# Substitutions in a nanobody against ribosomal protein L7Ae

The target is ribosomal protein L7Ae from Eubacteriaceae.

Target sequence: MDNEKFYSFLGLCQRAGQVVSGEVAVNLQIQKRKIHLIILAKDASDNTKKKYTYQSQKNKIPILIFGNKELLGRAIGKEYRALIGIKDKNMAINLINIQRINNIGGETRV

Starting nanobody (the binder), numbered sequentially along the chain: QVQLQESGGGLVQAGGSLRLSCAVSGITVSGAFMYWYRQAPGKQRELVAIIFMDGDTSYADSAKGRFTISRDNTKNTVYLQMDNLKPEDTAVYYCNAQKLIRLYWGQGTQVTVSS

Modelled complex:
């Protein structure tokens, strides 16, 4: 179960104090340049996806579309969460690697 | 249409060097997060290196100190300089781009390191 590795490691990030969640906290930390990865639930609203795709481009922060609100929230010991920010750069890179191994996200080959 | 084309792979002796290239069209490399991945036979694809839009870089532990990712924005090309190659570096190497929420993959280039 490749998704379990992602959620388990996300839980480690939370216990290390390296996770922020929800729009207010994530926006604040993006402005402080403290975010190295944005994670959006696949079932986040289209408006939320558009907003944070733009924030990813504008602030040059990588973004993952992964999981769902219920599982993301559970992984960090909270209720439903559409939006998560990762503060530690090395932890962010590890999450990207886990997600890319699972081939989750949009893709186009030409 | 977005295209990523890797080149520069081949057969090299252990201790040797190769430089991989990823020529990109359809998007700019400076406007994307660019990655190198590799996949050895019978293994899962693994991250090797990242170059972020701001030019900062990061490396997997297996690549640190030996591999260097870089880009040339005027040629719209990303490179992986691989030094002190080892047989365990034998793999197909893939260029990967993330632009907005879309991912693009090249077809890969084979690197074979003989002992």
């Amino acid at each position: 179960m490749d998704n379990e590795k992602f959620y388990s490691f996300l839980g480690l990030c939370q216990r290390a104090g390296q996770v922020v969640s929800g729009e207010v906290a994530v926006n604040l930390q993006i402005q402080k340049r403290k975010i190295h990865l944005i994670i959006l639930a696949k079932d986040a609203s289209d408006n939320t996806k558009k907003k944070y795709t733009y924030q990813s481009q504008k602030n040059k922060i990588p973004i993952l579309i992964f999981g769902n609100k219920e599982l993301l929230g559970r992984a960090i010991g909270k209720e439903y969460r559409a939006l998560i920010g990762i503060k530690d750069k090395n932890m962010a890179i590890n999450l990207i690697n886990i997600q890319r191994i699972n081939n989750i996200g949009g893709e186009t080959r030409v | 249409q977005v295209q990523l084309q890797e080149s520069g792979g081949g057969l090299v002796q252990a201790g040797g060097s190769l430089r991989l290239s990823c020529a990109v069209s359809g998007i700019t490399v400076s406007g994307a997060f660019m990655y190198w991945y590799r996949q050895a036979p019978g293994k899962q694809r693994e991250l090797v290196a990242i170059i972020f839009m701001d030019g900062d870089t990061s490396y997997a532990d297996s690549a640190k100190g030996r591999f260097t990712i870089s880009r040339d924005n005027t040629k719209n090309t990303v490179y992986l300089q691989m030094d002190n190659l080892k047989p365990e570096d034998t793999a197909v190497y893939y260029c990967n781009a993330q632009k907005l929420i879309r991912l693009y993959w090249g077809q890969g280039t084979q690197v074979t390191v003989s002992s």

Every structure and effect described here comes from computational prediction rather than measurement.

## CDR3 at the target's Gln57

In round 1, the L100G substitution enhances predicted affinity for the target. Leu100, in the binder's CDR3, packs against Thr53 and Gln57 of a target helix, whereas Gly100 hydrogen-bonds to Gln57 through its backbone. Removing the side chain may let the loop approach more closely, outweighing the lost packing and a lost contact between binder Tyr104 and target Thr108. This variant becomes the reference, the best design so far, on which subsequent substitutions are made.

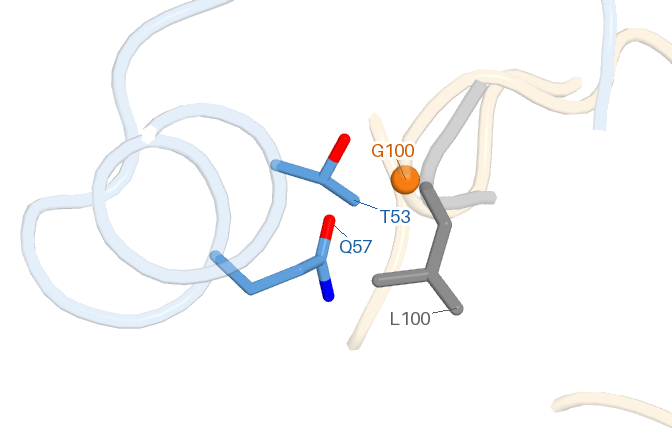
L100G beside target Thr53 and Gln57, with the old side chain in gray, the new residue in orange and target residues in blue. Dashes in these pictures mark polar contacts in a single prediction; the discussion ignores those that don't recur across predictions.

## CDR1, CDR2 and the surface around target Pro62 and Ile93

With F33L, Y35F, D54T and R102D applied in round 2, binding is presumably maintained. In CDR1, Leu33 keeps only Pro62 of the three target residues that Phe33 covers (Lys60, Ile61 and Pro62), and Phe35, lacking a hydroxyl, packs against target Arg100 instead of hydrogen-bonding to it. Thr54 settles against target Lys60, while Asp102 makes no lasting contact. Small gains and losses may cancel, and the reference is unchanged.

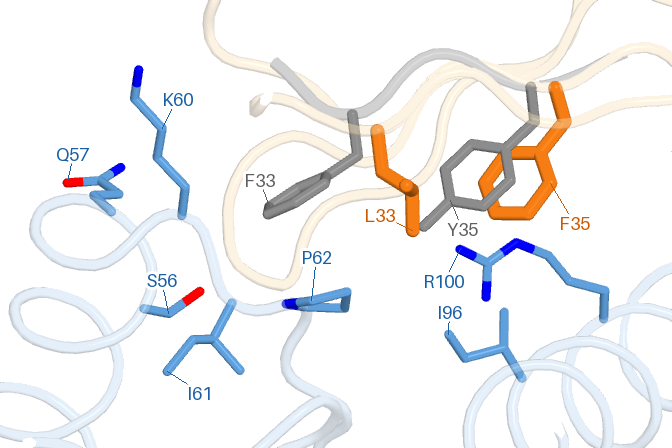
F33L and Y35F with target Lys60, Ile61, Pro62, Ile96 and Arg100.

Round 3 introduces S58A and N96Q, and the result is a predicted improvement in binding. In CDR2, Ser58 only grazes target Ile93, but Ala58 packs against both Ile93 and Lys89, plausibly because a methyl group suits this largely nonpolar spot. Gln96 in CDR3 preserves the hydrogen bond of Asn96 to target Arg100, although binder Tyr35 loses its own. Neither substitution can be credited alone, and both enter the reference.

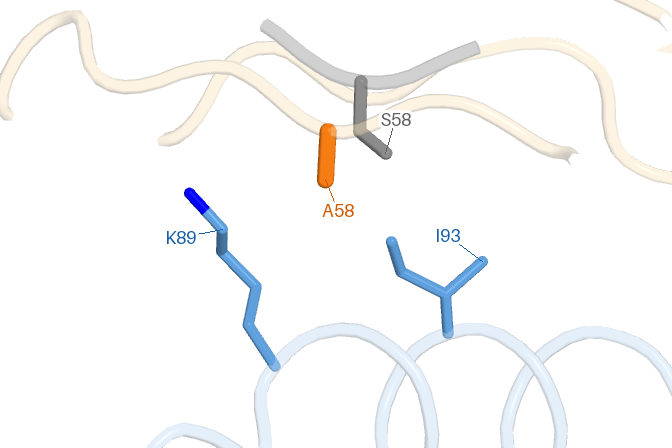
S58A beside target Lys89 and Ile93.

Following F33I and I50L in round 4, predicted affinity decreases sharply from that of the reference. No reliable pose emerges, so only the earlier contacts can be read. Binder Phe33 lies across target Lys60, Ile61 and Pro62, while Ile50 merely brushes target Ile93 and Ile96. Since leucine is accommodated at position 33 in round 2, the branching of isoleucine near the backbone may matter more than the missing ring.

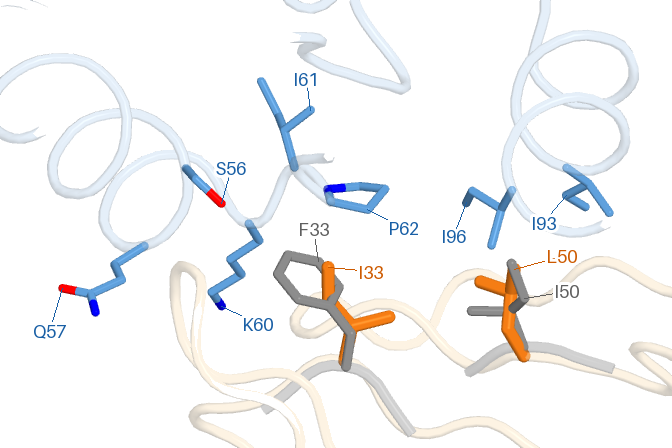
F33I and I50L with target Lys60, Ile61, Pro62, Ile93 and Ile96.

## CDR3 along target Ile63 and Arg100, with neighbouring loops

In round 5, the modelled outcome of D56G and L103E for engagement of the target is a large loss. Gly56 forfeits the CDR2 salt bridge to target Lys89, and Glu103 replaces the packing of Leu103 against target Arg100 with a salt bridge. The new charge pair evidently does not compensate, perhaps because an exposed ion pair offers little over contact with water. The reference stands.

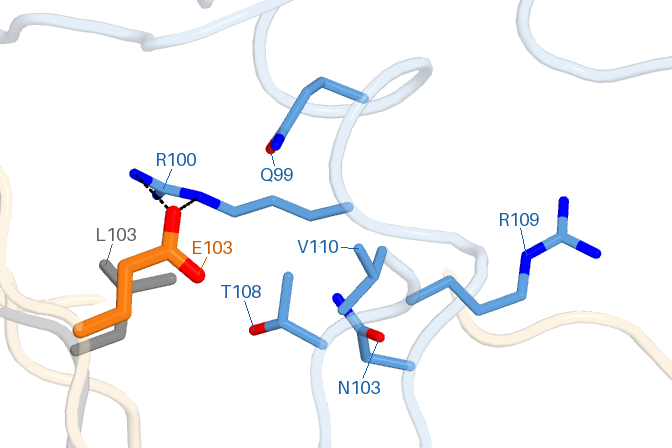
L103E among target Arg100, Asn103, Thr108 and Arg109.

Round 6 places Q98G and G100F in the binder, likely giving a far poorer binder than the reference. The complex cannot be modelled with confidence. Glycine cannot reproduce the hydrogen bonds from binder Gln98 to target Arg100 and the backbone of target Ile63, and phenylalanine returns bulk to the position beside target Gln57. Either could dislodge CDR3.

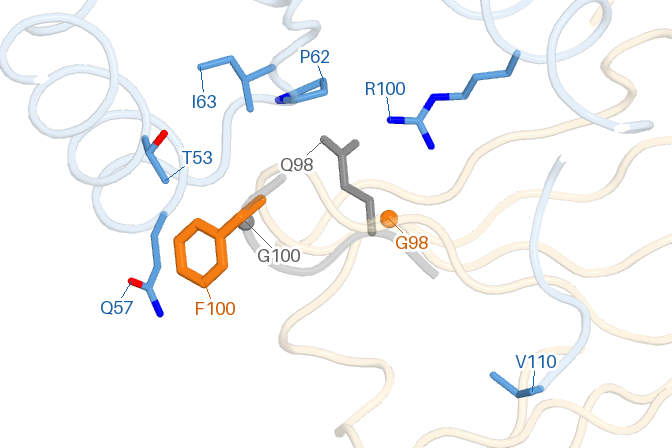
Q98G and G100F with target Thr53, Gln57, Ile63 and Arg100.

In round 7, the M53Y and R102T substitutions greatly reduce predicted affinity, again leaving no dependable pose. Binder Met53 in CDR2 rests on target Gln57 and Lys60, whereas Arg102 in CDR3 has no steady partner. Suspicion therefore leans toward tyrosine, whose rigid ring may not fit where flexible methionine does.

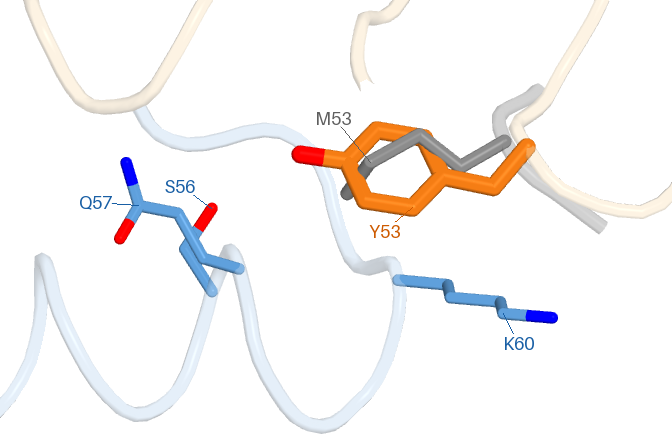
M53Y near target Ser56, Gln57 and Lys60.

With Y35Q, A58E, Q98W and G100Q applied in round 8, binding is presumably much reduced. The first two put polar groups where binder Tyr35 meets target Ile96 and Ala58 meets target Lys89 and Ile93. The others replace the hydrogen-bonding Gln98 with a large ring and give position 100 a side chain. The pose is too uncertain to separate these possible causes.

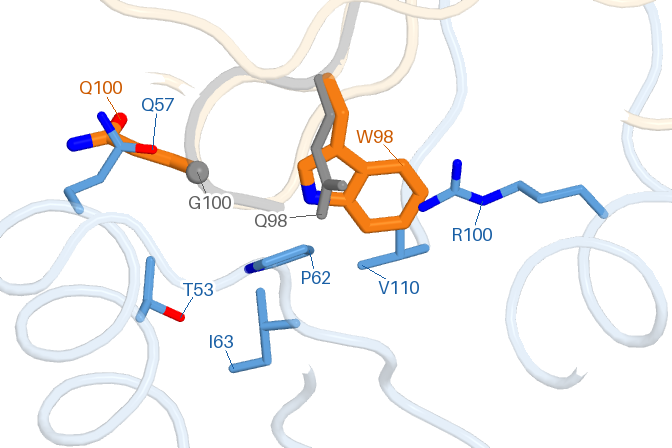
Q98W and G100Q, laid onto the earlier design's pose, with target Thr53, Gln57, Ile63 and Arg100.

Introducing M53L, A58M, I101T and L103D in round 9 brings a steep decline in predicted binding. In CDR3, Ile101 packs against target Thr53 and Ile65, and Leu103 against target Arg100, so shorter, polar replacements would be expected to cover less of this surface. Both CDR2 substitutions also reshape contacting side chains. With no trustworthy pose, the cause remains open.

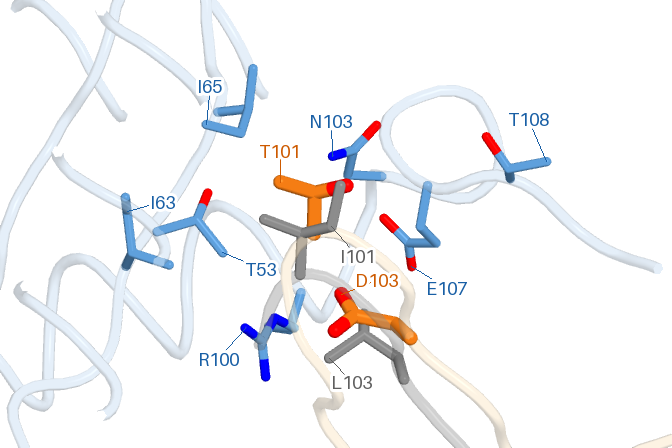
I101T and L103D with target Thr53, Ile63, Ile65 and Arg100.

Following L103F alone in round 10, predicted affinity falls far below that of the reference. Phe103 still packs against target Arg100, but binder Tyr35 loses its contact with target Ile96. The contacts explain little of so large an effect, though the wider ring may shift the binder. Hydrophobicity alone appears insufficient at this position.

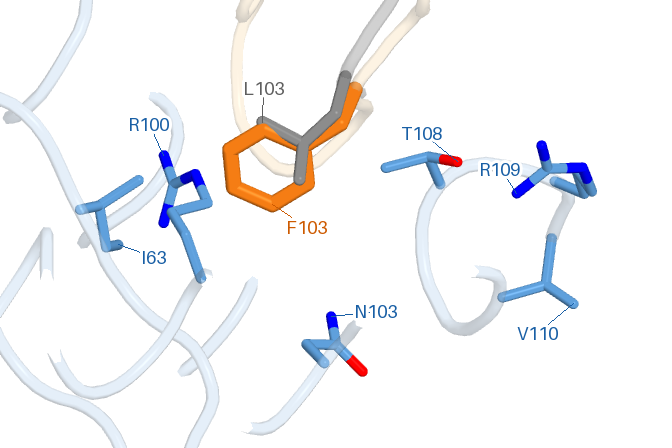
L103F among target Ile63, Arg100, Asn103 and Thr108.

In round 11, the computed outcome of G31L, F52Y, R102F and L103F is a large loss of engagement. Leu31 keeps the backbone hydrogen bond to target Gln57, Tyr52 adds target Lys89 to its Pro62 contact, and Phe102 reaches target Arg109. Phe103, however, leaves target Arg100, and binder Tyr35 again parts from target Ile96. Because L103F is so costly by itself, the other three cannot be judged here.

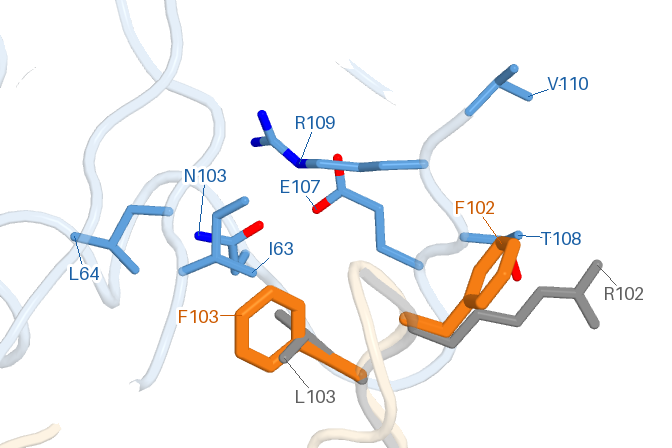
R102F and L103F with target Ile63, Asn103, Glu107 and Arg109.

Round 12 makes Q98L and K99D in CDR3, which likely yields a much poorer binder than the reference, with no well-defined pose. Leucine has no amide to bond with target Arg100 or the Ile63 backbone, and aspartate reverses the charge of a residue that just skims target Gln57. Every replacement of binder Gln98 accompanies a large loss, suggesting that its amide matters, although none is tested alone.

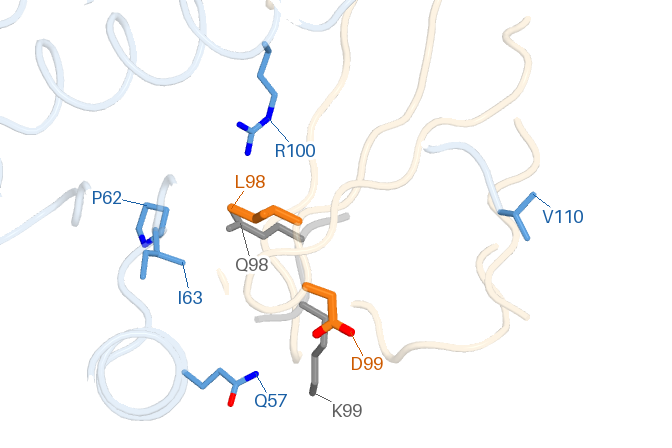
Q98L and K99D with target Gln57, Ile63 and Arg100.

## CDR2 and adjacent loops at target His36, Lys60 and Lys89

In round 13, the I50L, F52Y, M53I and Y59F substitutions in CDR2 together enhance predicted affinity. Tyr52 retains the packing of Phe52 on target Pro62 and adds a hydrogen bond to the backbone of target His36, presumably through its new hydroxyl. Leu50 makes fuller contact with target Ile93, and framework Leu47 gains target Ile96. Ile53 keeps target Lys60 but not Gln57, and Phe59 has no persistent contact.

All four are carried into the reference, with the credit undivided. The presence of I50L here points further toward F33I as the cause in round 4.

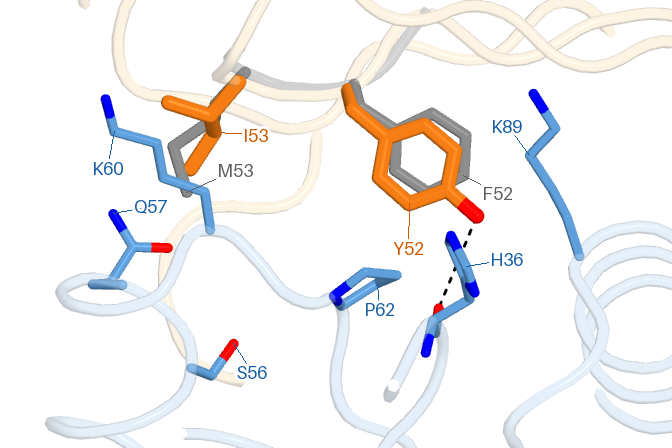
F52Y and M53I with target His36, Gln57, Lys60, Pro62 and Lys89.

With I53T and K99R applied in round 14, binding is presumably greatly reduced. Binder Thr53 still meets target Lys60, but offers less hydrocarbon to its long side chain. Arg99 only brushes target Gln57, against which Lys99 now packs in the reference. Binder Tyr52 also loses its bond to target His36, so these modest changes may together unseat CDR2.

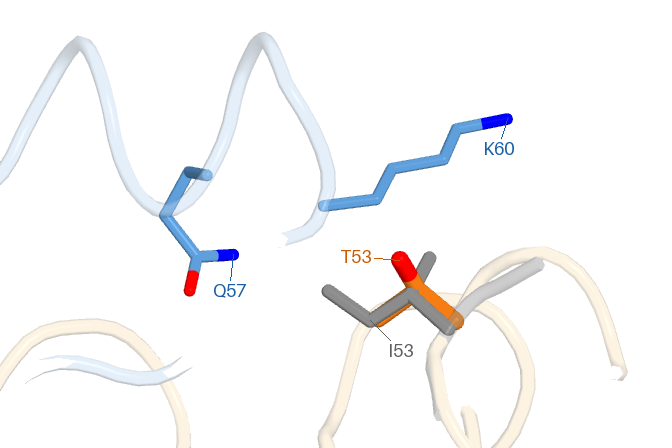
I53T beside target Gln57 and Lys60.

Round 15 introduces G31D and L103Q, and predicted binding declines heavily. Asp31 in CDR1 preserves the backbone bond to target Gln57, but Gln103 moves from target Arg100 to Ile104. Binder Leu47 and Leu50 both lose target Ile93, and Tyr52 loses its hydrogen bond to target His36. Such distant effects suggest a shift of the whole binder, consistent with Leu103 helping to position it.

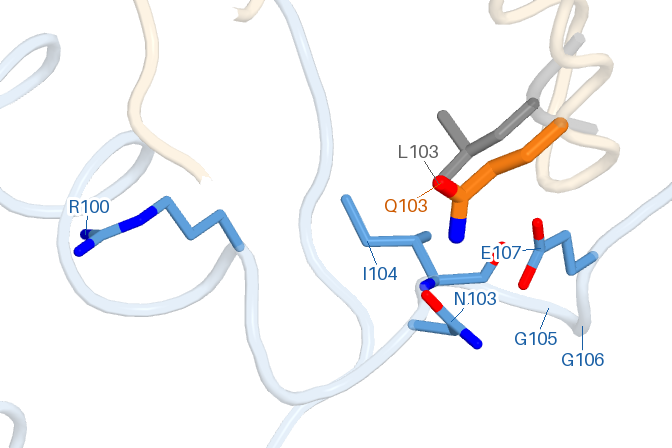
L103Q with target Arg100, Asn103, Ile104 and Glu107.

Following D54L and D56E in round 16, modelled affinity decreases greatly relative to the reference. Locally the contacts look sound: Leu54 packs against target Lys60, and Glu56 keeps the salt bridge to target Lys89 while adding a hydrogen bond to His36. Elsewhere, binder Gly31 loses its bond to target Gln57 and Leu50 its packing on target Ile93. The longer acid may hold CDR2 at a less favorable distance, though Leu54 could also be responsible.

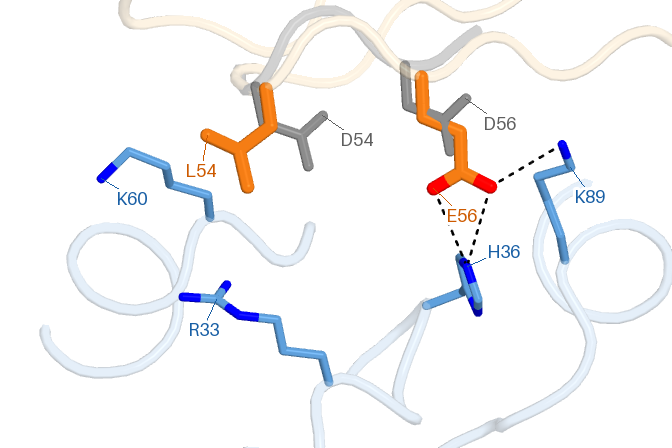
D54L and D56E with target Arg33, His36, Lys60 and Lys89.

## CDR3 and CDR2 around the target's Gln57 helix

In round 17, the predicted outcome of G100N for engagement of the target is a loss. Asn100 keeps the backbone hydrogen bond to target Gln57 and adds packing against Thr53 and Gln57, so missing contacts are not the explanation. Glycine outperforms both leucine and asparagine in single substitutions, which suggests that CDR3 benefits from its small size or backbone freedom. Gly100 stays.

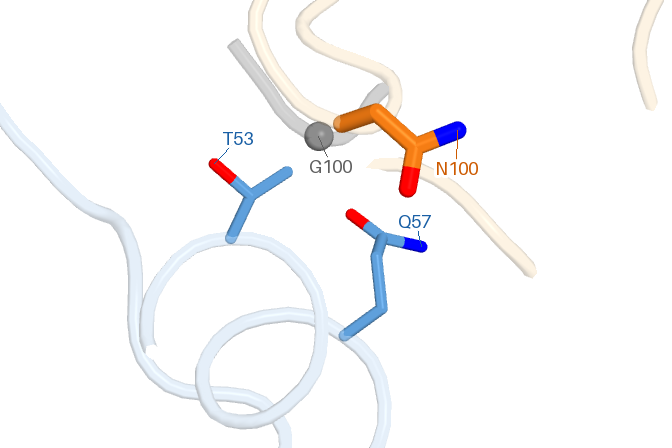
G100N beside target Thr53 and Gln57.

Round 18 puts I53M, A58S, Q96N and R102T in the binder, likely leaving it on par with the reference, which is retained. Met53 regains target Gln57, Ser58 keeps target Ile93 but loses Lys89, and Asn96 and Thr102 contribute little contact. Binder Tyr52 loses its bond to target His36, so that bond appears dispensable in this setting, as do the round 3 substitutions. The tolerance of R102T also strengthens the case against M53Y in round 7.

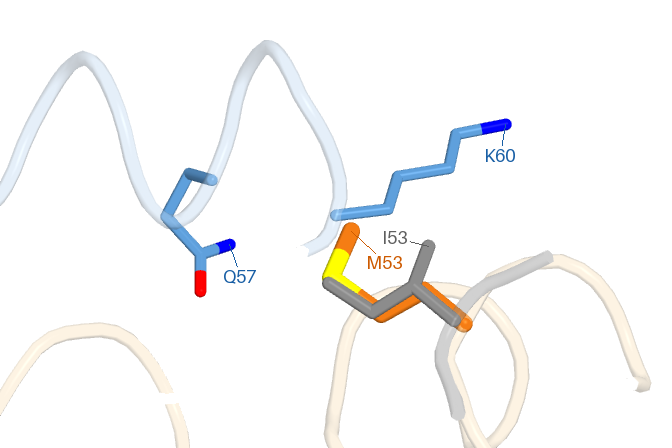
I53M beside target Gln57 and Lys60.

## What the target asks of a binder

The best design overall is that of round 13, which carries I50L, F52Y, M53I, S58A, Y59F, N96Q and L100G. It is predicted to bind far better than the starting nanobody, and its interface is modelled with confidence.

Final sequence: QVQLQESGGGLVQAGGSLRLSCAVSGITVSGAFMYWYRQAPGKQRELVALIYIDGDTAFADSAKGRFTISRDNTKNTVYLQMDNLKPEDTAVYYCQAQKGIRLYWGQGTQVTVSS

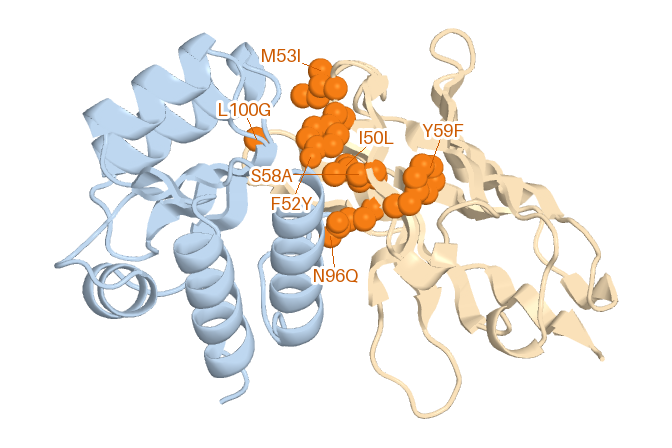
The final complex, with the target in pale blue, the binder in pale orange and side chains that differ from the start as orange spheres.

The predictions favor a binder whose CDR3 fits closely, with glycine at position 100 beside target Gln57, Gln98 bonding to the backbone of target Ile63, Ile101 on target Thr53 and Ile65, and Leu103 on target Arg100. The preferences for Gly100 and Leu103 are the best supported, since they rest on single substitutions.

Elsewhere they favor nonpolar cover for target Ile93 and Ile96, supplied by binder Tyr35, Leu47, Leu50 and Ala58, and rings at binder positions 33 and 52 over target Pro62. Target Lys60 is suited by isoleucine or methionine at position 53, and target Lys89 by the short acid Asp56. Binder position 102 appears comparatively permissive.

The predictions disfavor a side chain at binder position 100 and an aromatic ring at 103. Less certainly, because these changes occur only in combination, they disfavor a polar residue at 103, isoleucine at 33, tyrosine or threonine at 53, and replacement of Gln98 or Asp56. Added contacts and salt bridges do not reliably improve predicted binding, particularly when existing contacts are lost elsewhere.